Designing a nanobody against Bud32

The target is Bud32 from Verrucomicrobiota, a component of the tRNA A-37 threonylcarbamoyl transferase; the sequence may cover just one domain.

Target: MRDVKDTLRSLVRIGYDGRVWKTFRGPKADERFANEVRILRHLEERGCPFVPRLLESEPDQLRIVTSNCGQRVEHLSEDRAKQIFAELEAYGVRHDDAEVRNITYRASDGRFCVIDFEFATLLDGPST

Starting nanobody: QVQLVESGGGLVQAGGSLRLSCAASGFTSSIKATYWYRQAPGKEREWVAAIISINGSTRYADSVKGRFTISRDNAKNTVYLQMNSLKPEDTAVYYCNVIAKDSSGRAQSYWGQGTQVTVSA

The predicted pose of the binder on its target:
């Protein structure tokens, strides 16, 4: 198990099989865990091909296991990043933390992917 | 104003077919995606089918794959759900859901009022 991120808000590790383990901790960890689970399930239901698949969810430990979407990109044009987040919106999700640091490159199929949905908004709420 | 008008629901015997329509009007920006959802009494609303406008891809819930087909007529700004081989468990109110940008450029979700589909044994 290799650490990728170890902060007050989360611990992210990569297993030897390439799976990503994310533990939510710190302020509002249970809300952030629940939101990411909800968003990932929604995106999988809609067939979004450029986000992590949710493989396991462990609420007692505020931990998820996901598929690997590759490493974060260092350089991406602002226009390309905006296009990627706009594609996500067609799947009913506004990222709400739409930064290049949340874009990865998945070498297995050559796709840019979006990660990190703890602050994302689901676009299925009522209009009033 | 933005309007979504669903039609084509009704009463049909098991094994029969219906075609639902979702006619969209008043959108000032391109529609990004159109979804069909359904809700049976006492159950949560569930996703049924999707058509993503930017790439034309279609997706279906497992419970309807091979029986339902979603399609789009851009000239009429209308999305259809062709429902074949209907079963009593398909009985529900069917809702059209559209993703499009509002006047400020933010992506929003818009819902129709729903159309009732009843499948009798």

The site combines helical target residues (E45, R46, A86, E87, E89, A90, Y91) with loop residues, including G47, R94, D96 and L123 through S127. Numbering is sequential along each chain and follows no antibody scheme. All structures and outcomes here are a model's predictions, plausible but untested by experiment.

1. Q: Binder I99, in CDR3, only grazes target E89, A90, G92 and L123. What does I99V do?

A: By the model, the mutant is less likely to bind than the starting design, so I99 stays. No reliable pose emerges. Valine is one carbon shorter and may underfill the space, though such faint contacts explain little.

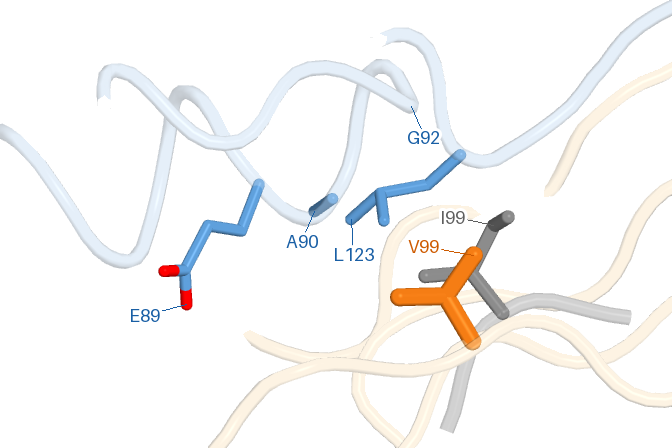
I99V near target E89, A90, G92 and L123, with the old side chain gray, the new one orange and target residues blue. Here and below, any dashes link polar atoms that lie close in one sampled model; only those that persist from model to model count as bonds in the text.

2. Q: In CDR2, binder I54 just brushes target E87. How does I54Y fare?

A: Binding becomes more likely in the model, making this the best design so far. Y54 rests against target E87, A90 and Y91, while binder N55 gains a hydrogen bond to Y91 and binder K32 packs against E89. The broad ring probably covers surface that isoleucine cannot reach.

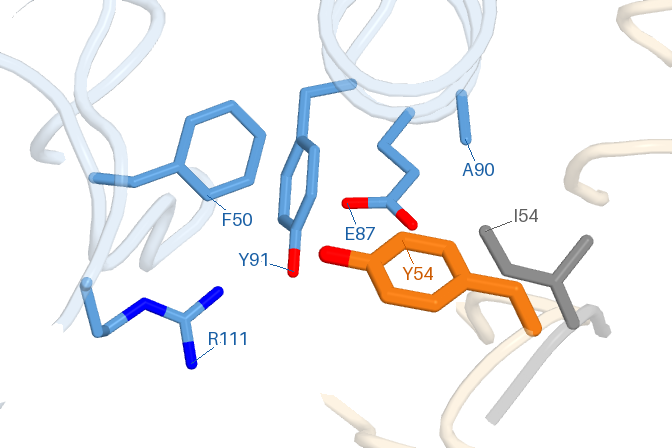
I54Y with target E87, A90 and Y91.

3. Q: Binder Y54 now lies against target E87, A90 and Y91. What follows from Y54Q?

A: The model finds this mutant far less likely to bind, and Y54 is kept. Glutamine hardly reaches E87, and binder N55 loses its hydrogen bond. New contacts from binder Y37 and R59 to target R46 and G47 apparently cannot replace the ring's packing.

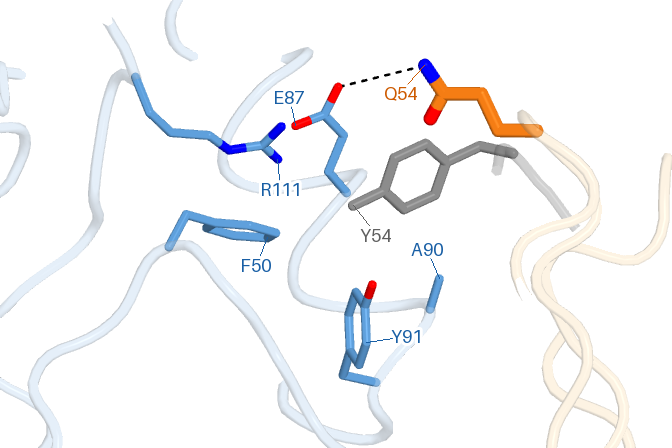
Y54Q with target E87, A90 and Y91.

4. Q: Next door in CDR2, binder N55 hydrogen-bonds to target Y91. What about N55W?

A: The predicted chance of binding falls sharply, so N55 remains. Tryptophan packs against target E87 and hydrogen-bonds to it, but binder K32 loses its packing and salt bridge with E89, and Y54 leaves A90. The bulky ring seems to unseat its neighbors.

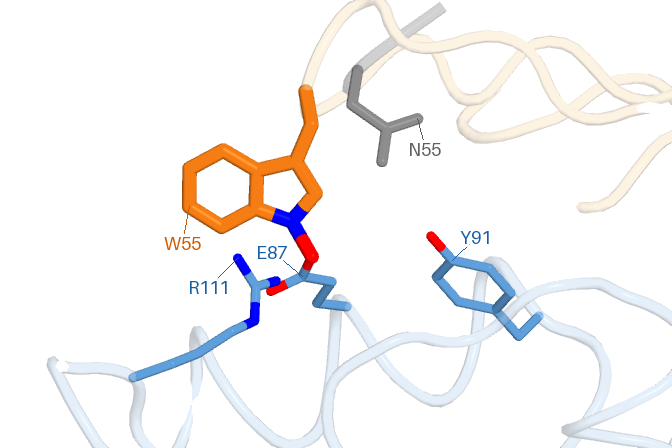
N55W with target E87 and Y91.

5. Q: In the best design so far, binder I99 leans on target L123. What happens with I99D?

A: The mutant is much less likely to bind, by the model, and is dropped. It has no dependable pose. A charge probably sits badly beside leucine and near acidic E89; together with valine's result, this suggests a need for isoleucine's hydrophobic bulk.

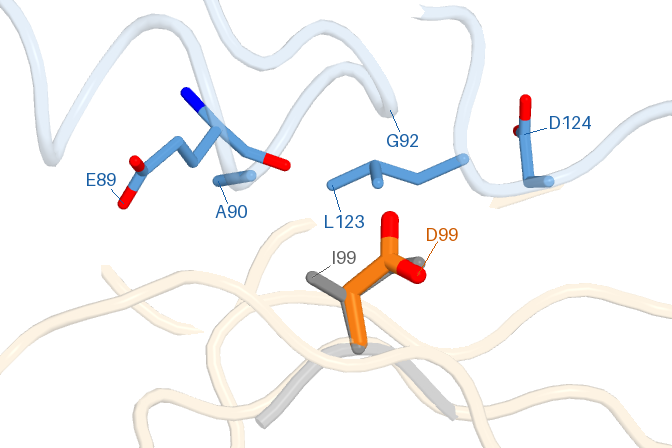
I99D laid onto the earlier design's pose, with target E89, L123 and D124.

6. Q: Binder A107, in CDR3, touches target E89, and its backbone hydrogen-bonds to target R94. What does A107R bring?

A: Binding is far less likely according to the model, and alanine stays. The mutant cannot be placed with confidence. Although arginine could in principle pair with E89, it may be too large where the loop runs so close to the target.

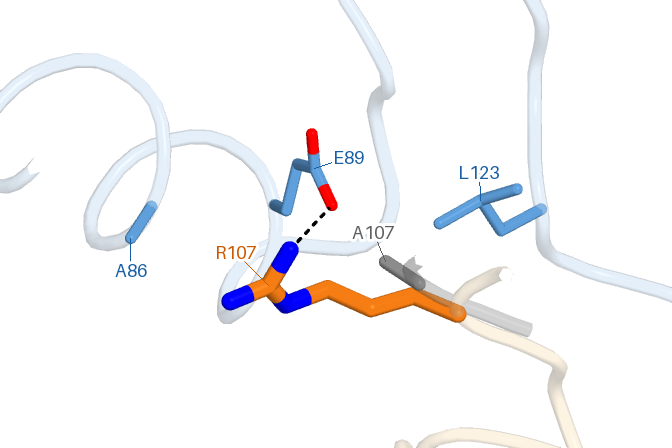
A107R with target A86, E89 and L123.

7. Q: Back in CDR2, binder Y54 covers target E87, A90 and Y91. How does Y54N compare?

A: It is less likely to bind in the model, so tyrosine is retained. Asparagine makes no lasting contact, and binder N55 again loses its bond to Y91. Like glutamine, this amide presumably offers too little surface.

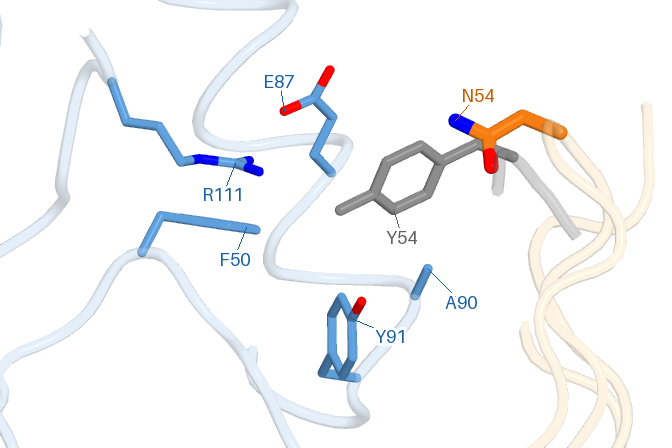
Y54N with target E87, A90 and Y91.

8. Q: And if the same ring, packed against target E87, A90 and Y91, gives way to an acid in Y54E?

A: The model makes binding much less likely, and Y54 stands. No trustworthy pose is found. Glutamate lacks the ring and may also be repelled by E87.

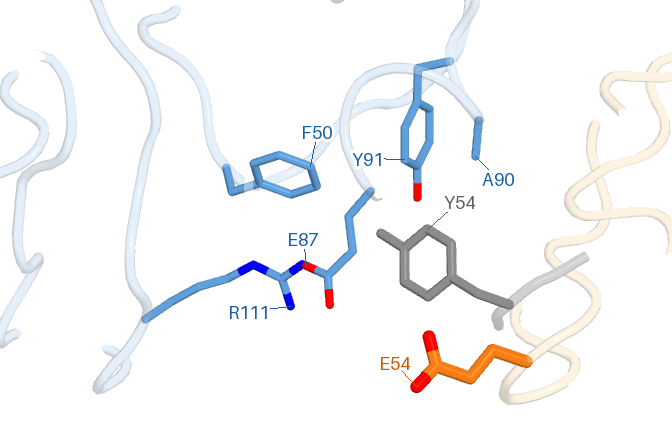
Y54E with target E87, A90 and Y91.

9. Q: Binder Y35, in CDR1, packs against target R46 and D124 and hydrogen-bonds to the backbone of A90. What comes of Y35F?

A: This mutant is predicted to be less likely to bind and is set aside. The nanobody adopts a different pose, with F35 against target A86 and E87. The missing hydroxyl probably helped to fix the original orientation.

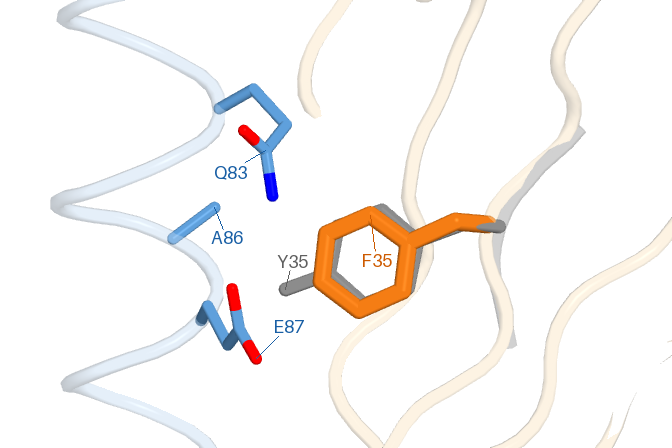
Y35F with target Q83, A86 and E87, the old binder laid onto the new pose.

10. Q: In CDR2, binder I52 sits against target A90 and Y91. What is the effect of I52M?

A: The modelled likelihood of binding drops steeply, so I52 is kept. Methionine touches only Y91. The binder also loses K32's salt bridge to E89, W47's packing against R46 and Y54's against E87. Branched isoleucine may brace the interface better than a flexible chain.

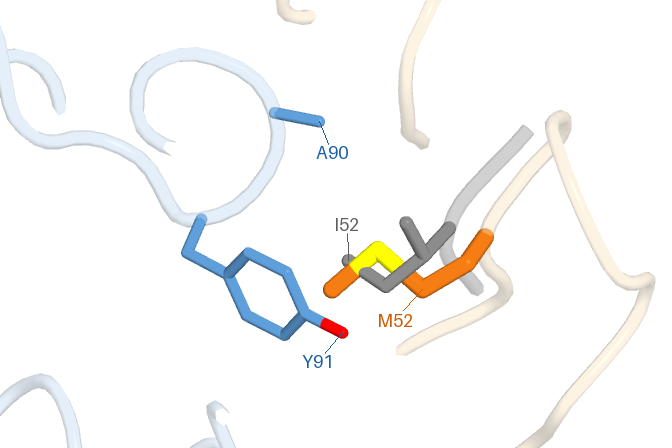
I52M with target A90 and Y91.

11. Q: Binder Y35 lies between target R46 and D124, bonded to the A90 backbone. How does Y35K do?

A: By the model it is less likely to bind, and Y35 carries on. Lysine forms a salt bridge with D124 but comes close to positive R46. Binder R59 gains bonds to the R46 and G47 backbones, while K32 loses its packing against E89 and N55 its bond to Y91. The bridge apparently does not offset the repulsion and lost contacts.

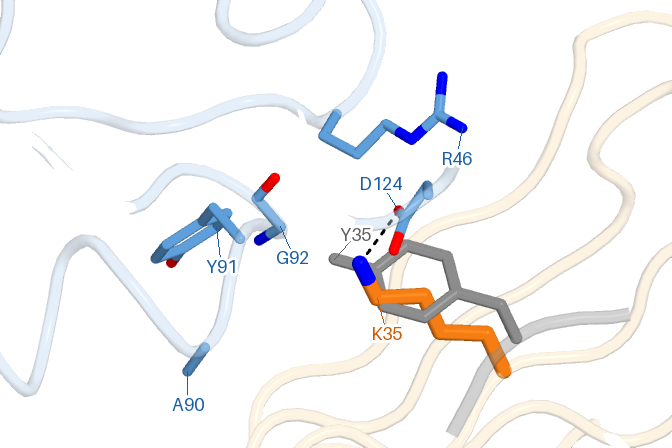
Y35K with target R46, A90 and D124.

12. Q: Binder K32, in CDR1, packs against target E89 and A90 and forms a salt bridge with E89. What does K32L change?

A: The mutant is more likely to bind, says the model, and becomes the best design so far. Leucine keeps both packing contacts, and binder K101 takes over the salt bridge. Position 32 thus seems to need mainly a nonpolar surface, with a polar partner for E89 supplied from CDR3.

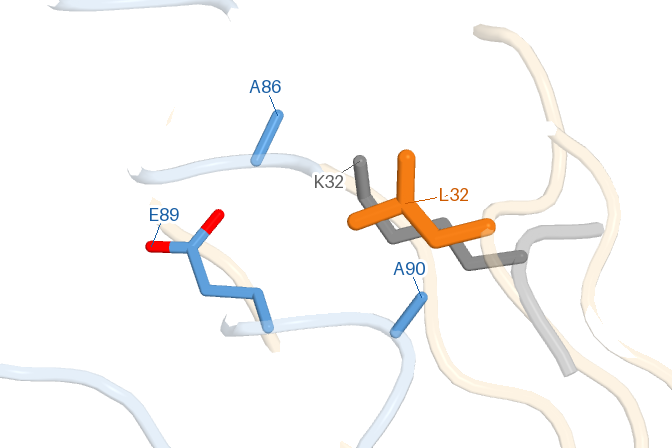
K32L with target A86, E89 and A90.

13. Q: With L32 in place, binder Y35 still hydrogen-bonds to the backbone of target A90. What does Y35F do in this setting?

A: Once more the model rates binding less likely, and the substitution is discarded. The pose shifts, bringing F35 to target A86 and E87. This supports the idea that position 35 needs a polar anchor.

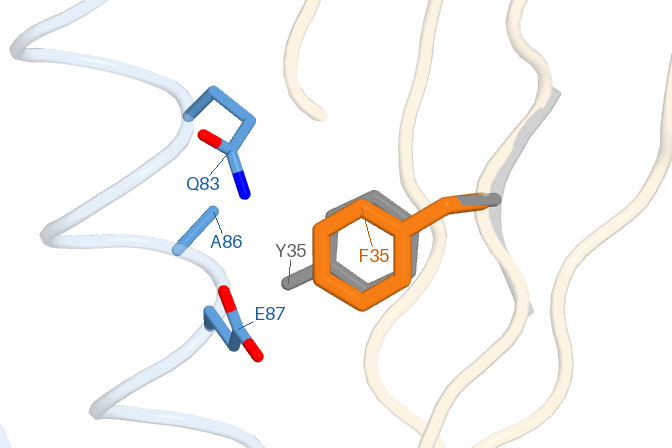
Y35F with target Q83, A86 and E87, the old binder laid onto the new pose.

14. Q: Binder K101, in CDR3, holds the salt bridge to target E89. How does K101H turn out?

A: The predicted chance of binding rises, so H101 joins the best design so far. Histidine hydrogen-bonds to E89 instead. Its shorter, stiffer side chain may be easier to hold in place, but the contacts alone do not explain the gain.

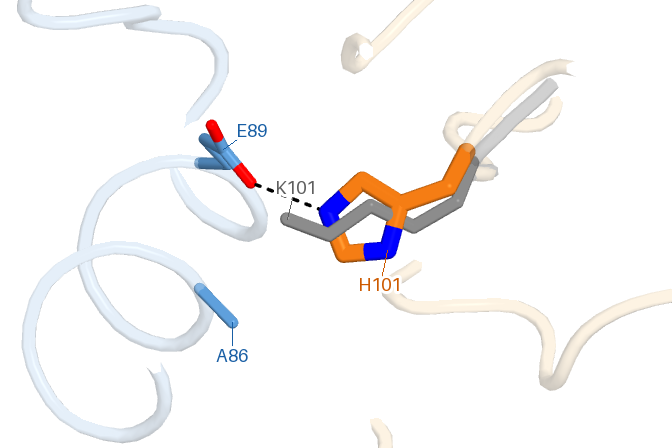
K101H with target A86 and E89.

15. Q: Binder Y35 retains its hydrogen bond to the backbone of target A90. What results from Y35R?

A: The model judges this mutant more likely to bind, and R35 is adopted. Arginine forms a salt bridge with target D124 and hydrogen-bonds to the L123 backbone. Binder I99 gains packing against E89, while W47 leaves E45. Lysine also reached D124, so arginine's added backbone bond may be the difference, although lysine was tried before K32L and K101H.

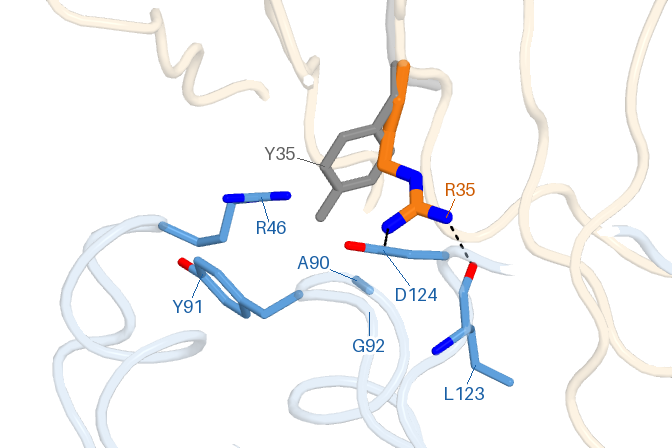
Y35R with target R46, L123 and D124.

The best design overall carries K32L/Y35R/I54Y/K101H. By the model, it is far more likely to bind than the start, and its interface is confidently predicted.

Final nanobody: QVQLVESGGGLVQAGGSLRLSCAASGFTSSILATRWYRQAPGKEREWVAAIISYNGSTRYADSVKGRFTISRDNAKNTVYLQMNSLKPEDTAVYYCNVIAHDSSGRAQSYWGQGTQVTVSA

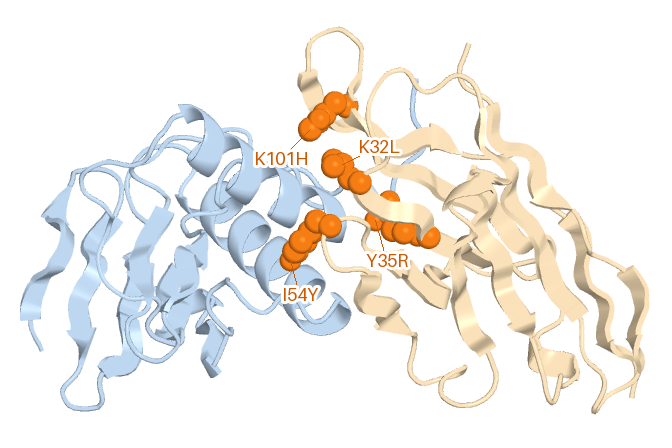
The whole final complex, with the target pale blue, the binder pale orange and side chains that differ from the start as orange spheres.

What does this target want? The predictions favor hydrophobic cover over target A90 and Y91: leucine at binder position 32, isoleucine at 52 and tyrosine at 54, with N55 left alongside. Around target E89, they favor histidine at binder 101, isoleucine at 99 and a small residue at 107. At binder 35, they favor arginine engaging both target D124 and the L123 backbone. Binder Y37, W47, R59, R106, S109 and W111 complete the modelled interface, though none is varied here.

The predictions argue against amides or an acid at binder 54, valine or aspartate at 99, methionine at 52, tryptophan at 55, arginine at 107, and phenylalanine or lysine at 35. A new salt bridge or hydrogen bond is not enough by itself: the favored substitutions also leave the packing around target E89, A90 and Y91 intact.